A binder for this site has to solve two chemical problems at once. The target, an archaeal protein with a polymerase beta nucleotidyltransferase domain, presents a greasy patch of proline, leucine and isoleucine beside a mixture of acidic and basic side chains. Covering the patch displaces water, and any polar group buried along the way needs a new partner.

The target sequence is: MAELKKQERSIIKVLENEKDILFAYLFGSYAKGTQDEKSDIDIAVYLIDEKILEKYPLYPSKIAIRIEDVLDKKKVDVRILNGSTLRFRNQVLMHGKLLHSKDEKKRIEFETSSLDQYYDFKPHIDRYDAARRARLGV

The starting design, a helical minibinder of 67 residues, is: MAKKYSELSPEAKELADAISQAIQRMFAERLRELKKQGKLTPETFAEAEKDFSELHRKVMREFRAAQ

The predicted pose of the binder on its target:
């Protein structure tokens, strides 16, 4: 039995039971398959209403601990996607894996909006990368 | 007086996020230690949550005021 798939199912069940979470992604080393024994499990969540964080700013940590409770000896880090920076959203969307969604229409709108913002910056990113590559290899 | 998060520069937003995450991780470590000691109860959870929520609010307010 694949241990990683069993862990993923346990994580999904916790996320599914959280009424304030609309959708969530696995990202970081676990999503890329580059994890080692010391790697945290990185989870990005999109909240139904981010105003919950005004009253409960530690909500991400509470979710992380709840997920750890159903796993064996793993650290979990939970980060919020609502209002997040373009850099963080790109990190999650380019290399991450969808774990759970309660509203696919909203999730697609989020991904589409984030991708549109990324392409607005892509000409600048590509120009910078080309200049750096020229310095290193030509 | 203090700027809202939405009014922060991109660089200040990155730093604000890093500070917030650091405090969230400190709280998670407190809960992990309580669990290891067999002392994680609804009461000790609520005490830790109160302490770190007050810290989070204070630090984030001071950070935004300095921007």
């Amino acid at each position: 039995m694949a241990e990683l798939k069993k862990q993923e199912r346990s994580i999904i069940k916790v996320l599914e039971n959280e009424k304030d979470i609309l959708f969530a992604y696995l990202f970081g080393s676990y999503a890329k398959g580059t994890q080692d024994e010391k790697s945290d499990i990185d989870i990005a969540v999109y909240l139904i209403d981010e105003k919950i964080l005004e009253k409960y700013p530690l909500y991400p940590s509470k979710i992380a601990i709840r997920i750890e409770d159903v796993l064996d000896k793993k650290k979990v880090d939970v980060r919020i996607l609502n209002g997040s920076t373009l850099r963080f959203r790109n990190q999650v969307l380019m290399h991450g894996k969808l774990l759970h969604s309660k509203d696919e229409k909203k999730r697609i709108e989020f991904e589409t909006s984030s991708l549109d913002q990324y392409y607005d910056f892509k000409p600048h990113i590509d120009r910078y990368d080309a200049a750096r590559r020229a310095r290193l290899g030509v | 007086m203090a700027k809202k998060y939405s009014e922060l520069s991109p660089e200040a937003k990155e730093l604000a996020d890093a500070i917030s995450q650091a405090i969230q991780r400190m709280f998670a470590e407190r809960l992990r230690e309580l669990k290891k000691q067999g002392k994680l109860t609804p009461e000790t959870f609520a005490e830790a949550e109160k302490d770190f929520s007050e810290l989070h609010r204070k630090v984030m307010r001071e950070f935004r005021a300095a921007q």

Nothing here is measured; every structure and outcome is a computed prediction. Each mutant is built on the current lead, the best design so far, and all mutations are in the binder.

Q: Arg25, on the binder's first helix, forms a salt bridge with target Asp77. Is the binder improved by mutating Arg25 to Asn?

A: It appears not; predicted binding worsens sharply, and no reliable bound arrangement emerges. Asparagine is short and neutral, so it probably cannot replace arginine's reach or charge, though the salt bridge need not be the whole explanation.

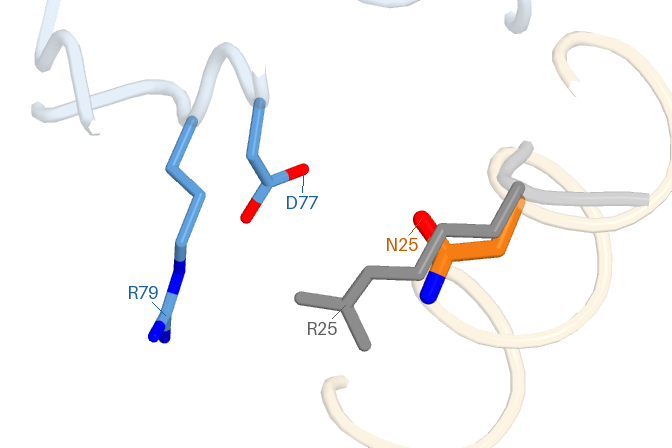
Arg25 to Asn near target Asp77 and Arg79, with the old side chain in gray, the new one in orange and target residues in blue. Dashes in these pictures mark polar contacts in a single prediction; the discussion ignores those that don't recur across predictions.

Q: Binder Gln24 hydrogen bonds with the target's Pro57 backbone and Ser61 and rests against its Pro60. His56, on the second helix, touches target Pro57. True or false: mutating Gln24 to Thr and His56 to Val would beat the current lead.

A: False, the mutant is predicted to fall far short, and it cannot be placed on the target with confidence. Both replacements are short and branch near the backbone, which may cost reach and helix stability. Their effects cannot be separated.

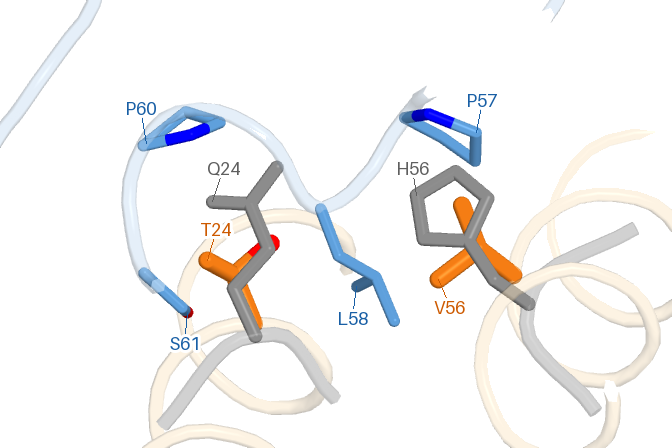
Gln24 to Thr and His56 to Val, with target Pro57, Leu58, Pro60 and Ser61.

Q: Binder Gln24 sits against the target's Pro57 to Ser61 stretch, while Glu47 on the second helix has no lasting partner. Would binding be better or worse after mutating Gln24 to Asn and Glu47 to Gln?

A: Better, by prediction. Asn24 hydrogen bonds to the backbones of target Pro57 and Ser61 and to the serine's side chain, and nestles against Leu58 and Pro60. Gln47 stays off the target, and binder Glu14 loses its hydrogen bond to target Thr85. The shorter amide may fit this pose more snugly, but removing a negative charge could also help. Both mutations are carried forward.

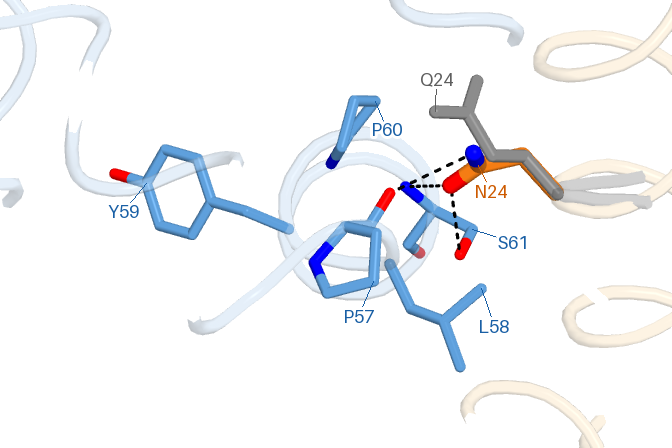
Gln24 to Asn, with target Pro57 through Ser61.

Q: Binder Asn24 bonds to target Pro57 and Ser61. Further along the first helix, Arg32 pairs with target Glu68, hydrogen bonds to the Val76 backbone and lies against Lys75 despite their like charges. What is the outcome of mutating Asn24 to Met and Arg32 to Gln?

A: Severely impaired binding is predicted, with no dependable model of the complex. Methionine cannot reproduce the amide's hydrogen bonds and glutamine cannot form a salt bridge, so either loss could be responsible.

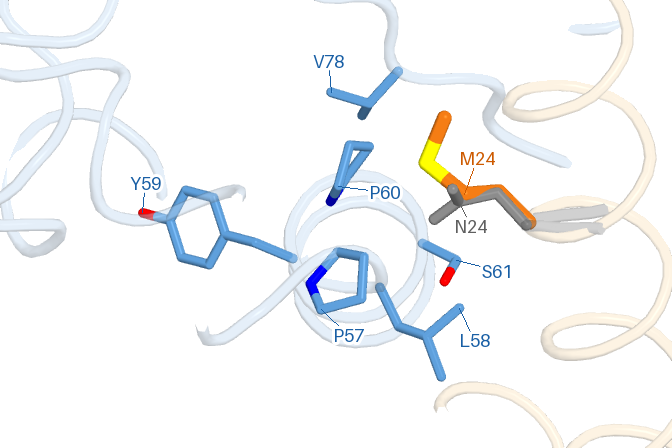
Asn24 to Met, overlaid on the earlier design's pose, with target Pro57 through Ser61 and Val78.

Q: Ala28, on the binder's first helix, touches target Ile65. Tighter or looser binding after mutating Ala28 to Met?

A: Looser, as modelled. Methionine reaches target Ser61, Ala64 and Ile65, and binder Arg57 gains a hydrogen bond to the target's Lys55 backbone. However, binder Asn24 loses its packing against target Pro60 and Ser61. The added bulk seems to disturb a neighbor one helical turn away.

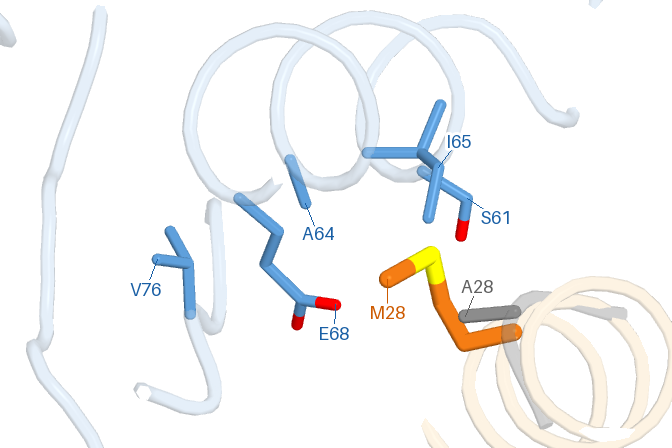
Ala28 to Met, with target Ser61, Ala64 and Ile65.

Q: Ile23, on the binder's first helix, only grazes target Leu58. Would mutating Ile23 to Trp make a stronger or weaker candidate?

A: Much weaker, the prediction suggests, and no convincing docked position remains. So slight a contact does not explain so large a loss. The bulky ring may crowd the interface or upset the binder's own packing.

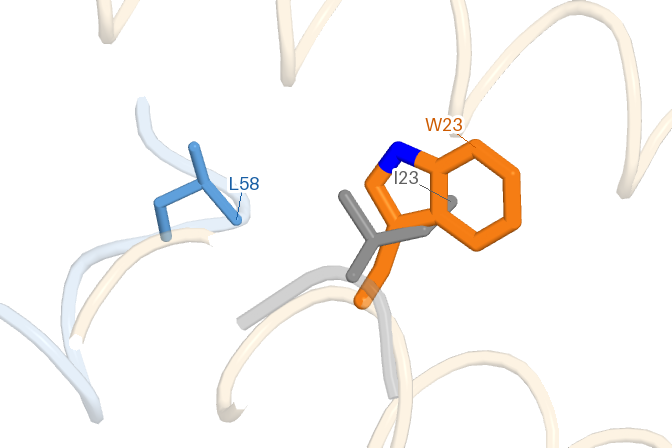
Ile23 to Trp beside target Leu58.

Q: Binder Ala28 contacts target Ile65, and binder His56 contacts target Pro57. Is the binder improved by mutating Ala28 to Ile and His56 to Met?

A: It appears not; computed binding worsens. Ile28 touches target Ala64 and Ile65, and Met56 still meets Pro57. Meanwhile binder Asn24 parts from target Pro60, and binder Arg25 loses its bridge to target Asp77. Crowding at position 28 is again plausible, although Met56 may share the blame.

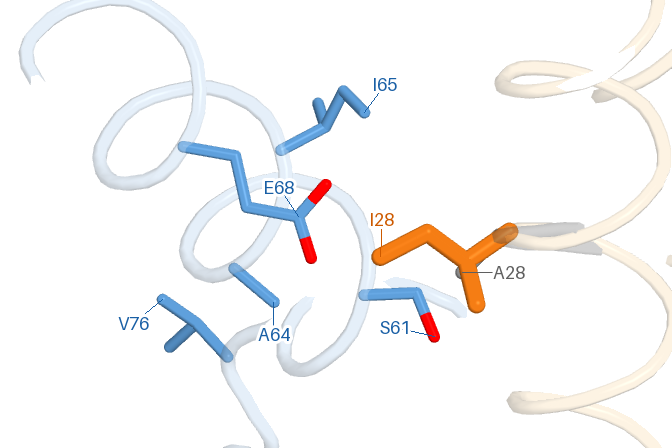
Ala28 to Ile, with target Ser61, Ala64 and Ile65.

Q: Lys35, late in the binder's first helix, forms a salt bridge with target Asp69. True or false: mutating Lys35 to Arg would outperform the current lead.

A: False, the two are predicted to tie. Arginine's broad charged tip bridges to both target Glu68 and Asp69, but binder Glu14 loses its bridge to target Arg87. These may cancel, and exposed ion pairs often add little because water competes for them. Lys35 stays.

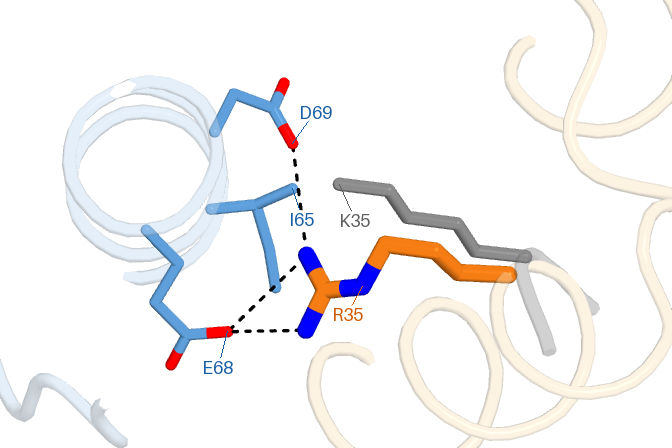
Lys35 to Arg, with target Ile65, Glu68 and Asp69.

Q: Binder Asn24 fits closely against target Leu58 and Pro60 while bonding to Pro57 and Ser61. Would binding be better or worse after mutating Asn24 to Tyr?

A: Far worse, according to the prediction, which finds no trustworthy pose. Tyrosine can hydrogen bond, but its hydroxyl sits beyond a large, rigid ring, probably in the wrong place for partners that a compact amide can satisfy.

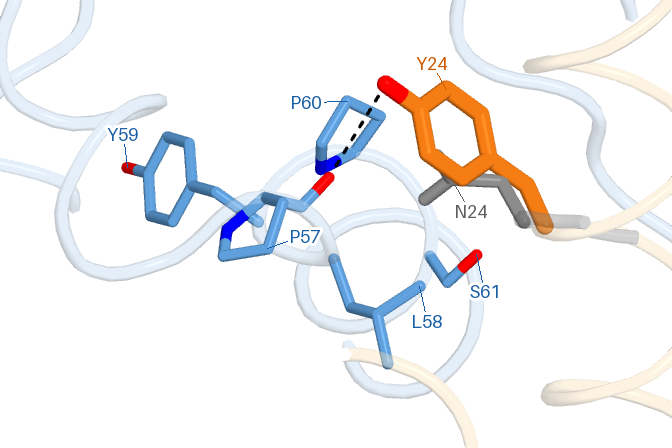
Asn24 to Tyr, with target Pro57 through Ser61.

Q: On the binder's second helix, Glu49 packs and pairs with target Lys62, while Ser53 just brushes target Pro57 and Leu58. What is the outcome of mutating Glu49 to Asp and Ser53 to Met?

A: Improved binding is predicted, and the pose shifts. Asp49 leaves Lys62 for the target's Tyr56, Pro57 and Leu58, hydrogen bonding to the Leu58 backbone, while Met53 rests on Pro57. Binder Leu31 now reaches target Leu58, and binder Glu14 bonds to target Thr85 and touches Arg87. Binder Asn24, however, loses most of its hold.

A short carboxylate meeting the backbone and a greasy side chain covering proline plausibly suit this loop, though neither can be credited alone. Both join the current lead.

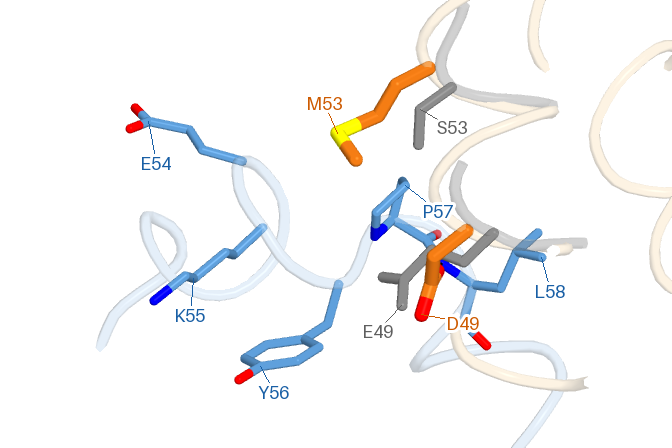
Glu49 to Asp and Ser53 to Met, with the old binder overlaid on the new pose beside target Glu54 through Leu58.

Q: Glu29 on the binder's first helix pairs with target Lys75, and Phe45 on the second leans on target Lys62. Tighter or looser binding after mutating Glu29 to Ala and Phe45 to Met?

A: Neither, really, in the model. Ala29 gives up the salt bridge and Met45 only skims Lys62, which suggests that neither original contact bears much load. The current lead is unchanged.

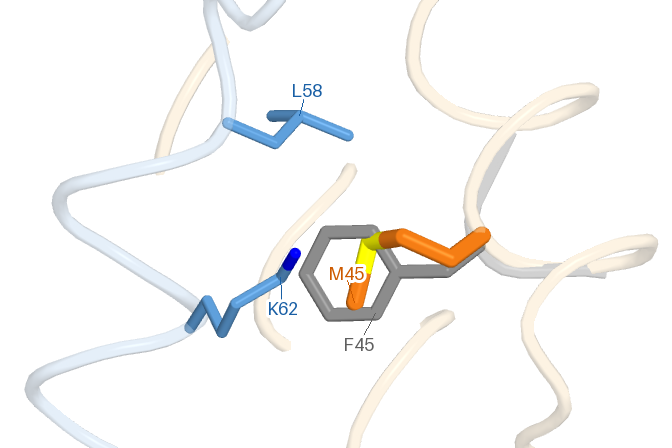
Phe45 to Met, with target Leu58 and Lys62.

Q: Leu31, on the binder's first helix, spans target Leu58 and Ile65, while Leu40 in a binder loop has no consistent target contact. Would mutating Leu31 to Phe and Leu40 to Met make a stronger or weaker candidate?

A: Weaker, it seems from the prediction. Phe31 keeps only Ile65, and Met40 remains uninvolved. Binder Gln21 gains a hydrogen bond to target Asp77, but binder Arg32 and Lys35 lose target Ile65, and Asp49 no longer packs against target Leu58. The flat ring may fit this patch less well than leucine, though the loop mutation could also matter.

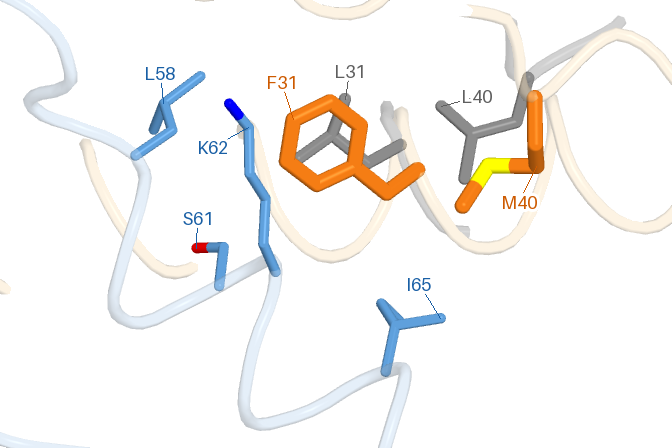
Leu31 to Phe and Leu40 to Met, with target Leu58, Ser61, Lys62 and Ile65.

Q: In the current lead, binder Asn24 lightly touches target Pro57, Leu58 and Ser61. Is the binder improved by mutating Asn24 to Gln?

A: It appears so; predicted binding improves, and this mutant becomes the current lead. Gln24 hydrogen bonds to the target's Pro57 backbone and Ser61 and rests against Pro60. This restores the starting residue, whose extra carbon probably spans the gap left by the shifted pose. The preferred side chain length can depend on the rest of the interface.

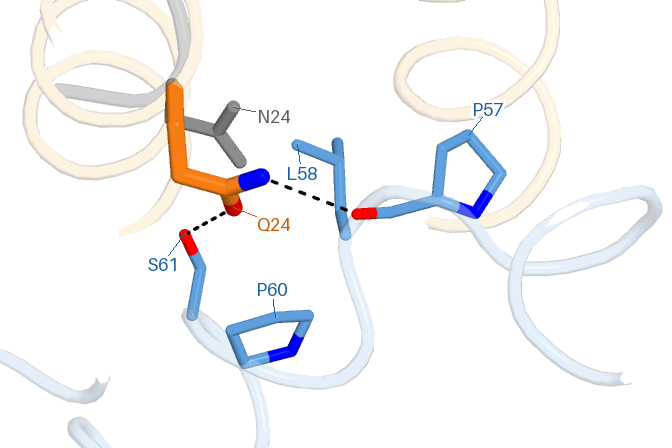
Asn24 to Gln, with target Pro57, Leu58, Pro60 and Ser61.

Q: Binder Glu29 forms a salt bridge with target Lys75. True or false: mutating Glu29 to Val would outperform the current lead.

A: False, a tie is expected. Val29 makes no lasting target contact, while binder Gln24 picks up packing against target Leu58. The bridge again looks dispensable, but the current lead keeps Glu29.

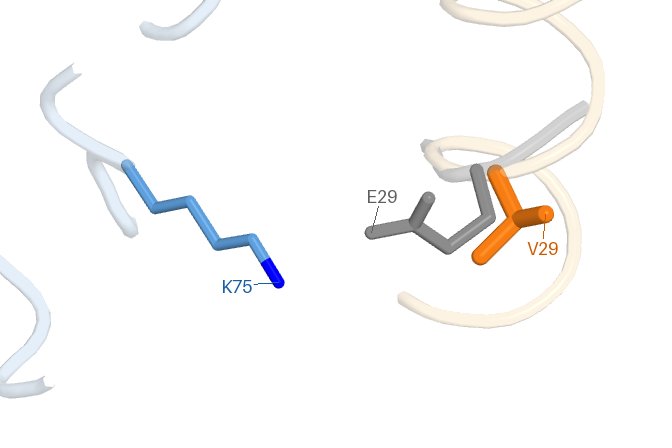
Glu29 to Val beside target Lys75.

Q: Binder Asp49 lies against target Tyr56, Pro57 and Leu58 and bonds to the Leu58 backbone. Would binding be better or worse after mutating Asp49 to Ile?

A: Much worse, as computed, with no well-defined bound position. Isoleucine's side chain cannot accept a hydrogen bond and may cover a backbone group without satisfying it. Despite its greasy side chains, this target loop seems to want a polar partner here.

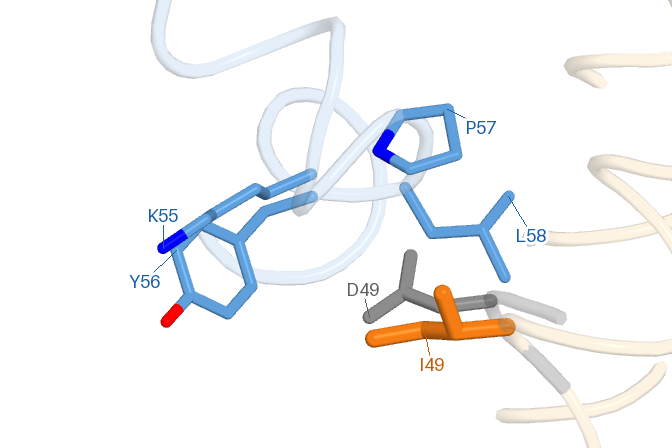
Asp49 to Ile, overlaid on the earlier design's pose, with target Lys55 through Leu58.

Q: Binder Arg32 engages target Glu68 and the Val76 backbone while lying along Ile65 and Lys75. Binder Phe45 touches target Lys62. What is the outcome of mutating Arg32 to Phe and Phe45 to Met?

A: Greatly impaired binding is predicted. Phe32 finds no stable contact, though Met45 touches target Leu58 and Lys62. Binder Gln24 loses its packing on target Pro60 and its bond to Ser61, and binder Asp49 its packing on target Leu58. Since Met45 is tolerated in an earlier pairing, losing arginine is the likelier cause.

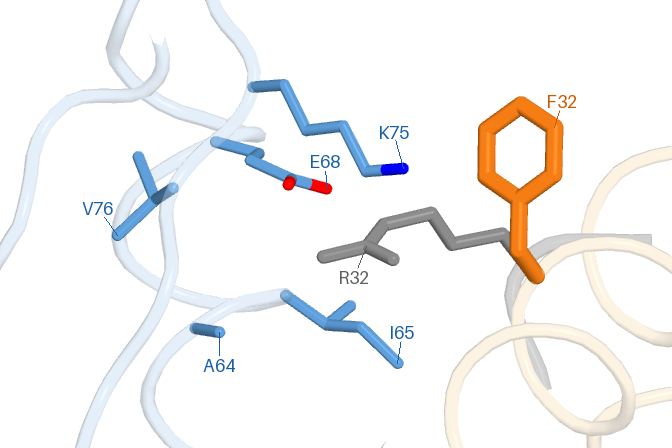
Arg32 to Phe, with target Ile65, Glu68, Lys75 and Val76.

Q: On the binder's first helix, Gln21 rests against target Arg79, and Ala28 now just grazes target Ser61. Tighter or looser binding after mutating Gln21 to Trp and Ala28 to Thr?

A: Neither, really; predicted binding is similar. Trp21 covers target Asp77 and Arg79, and Thr28 touches and hydrogen bonds to target Ser61. In exchange, the binder loses the bond from Gln24 to target Pro57, the bridge from Arg25 to target Asp77, and the packing of Arg32 on target Ile65. Gains and losses seem to balance, and neither mutation is kept.

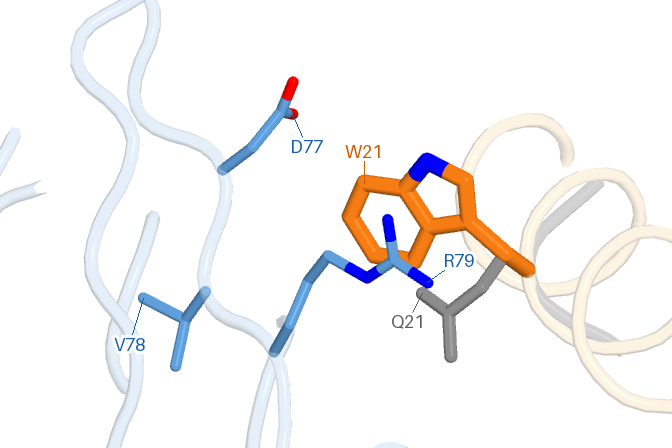
Gln21 to Trp, with target Asp77, Val78 and Arg79.

Q: Pro10, early in the binder's first helix, has no regular target contact, while binder Arg32 meets target Ile65, Glu68, Lys75 and Val76. Would mutating Pro10 to Ala and Arg32 to Gln make a stronger or weaker candidate?

A: Far weaker, by prediction, and the complex cannot be modelled with confidence. Glutamine lacks arginine's charge and reach, which probably matters most, although an effect of Ala10 on the binder's shape cannot be excluded.

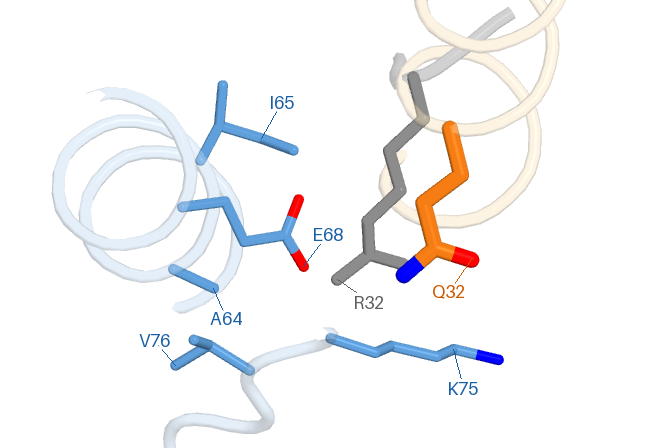
Arg32 to Gln, with target Ile65, Glu68, Lys75 and Val76.

The best design overall is: MAKKYSELSPEAKELADAISQAIQRMFAERLRELKKQGKLTPETFAQADKDFMELHRKVMREFRAAQ

It carries Glu47 to Gln, Glu49 to Asp and Ser53 to Met, with position 24 back at glutamine. It is predicted to bind far better than the starting design, through a confidently modelled interface.

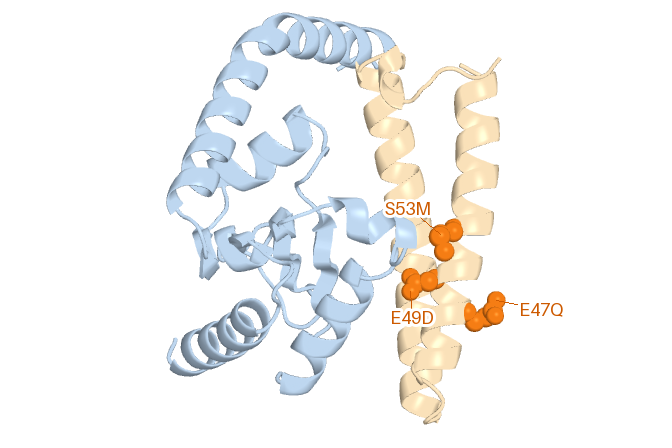
The whole final complex, with the target in pale blue, the binder in pale orange and side chains that differ from the start as orange spheres.

Taken together, the predictions favor a binder that grips the target's Tyr56 to Ser61 stretch with well-placed hydrogen bonds amid nonpolar packing. That means an amide at binder position 24, its length matched to the pose, and aspartate at 49 together with methionine at 53. Binder Phe27, Leu31 and Phe52 complete the cover over target Pro57, Leu58 and Ile65.

On the charged side, they favor arginine at binder position 32, reaching target Glu68 and the Val76 backbone, and arginine at 25, although one mutant ties without its bridge to target Asp77. Binder positions 29, 35 and 45 tolerate the substitutions tried in otherwise sound mutants.

They argue against bulky or nonpolar residues at binder position 24, isoleucine at 49, tryptophan at 23, large side chains at 28 and probably an aromatic ring at 31. In these models, an added contact is worth little if making it loosens the neighbors' hold.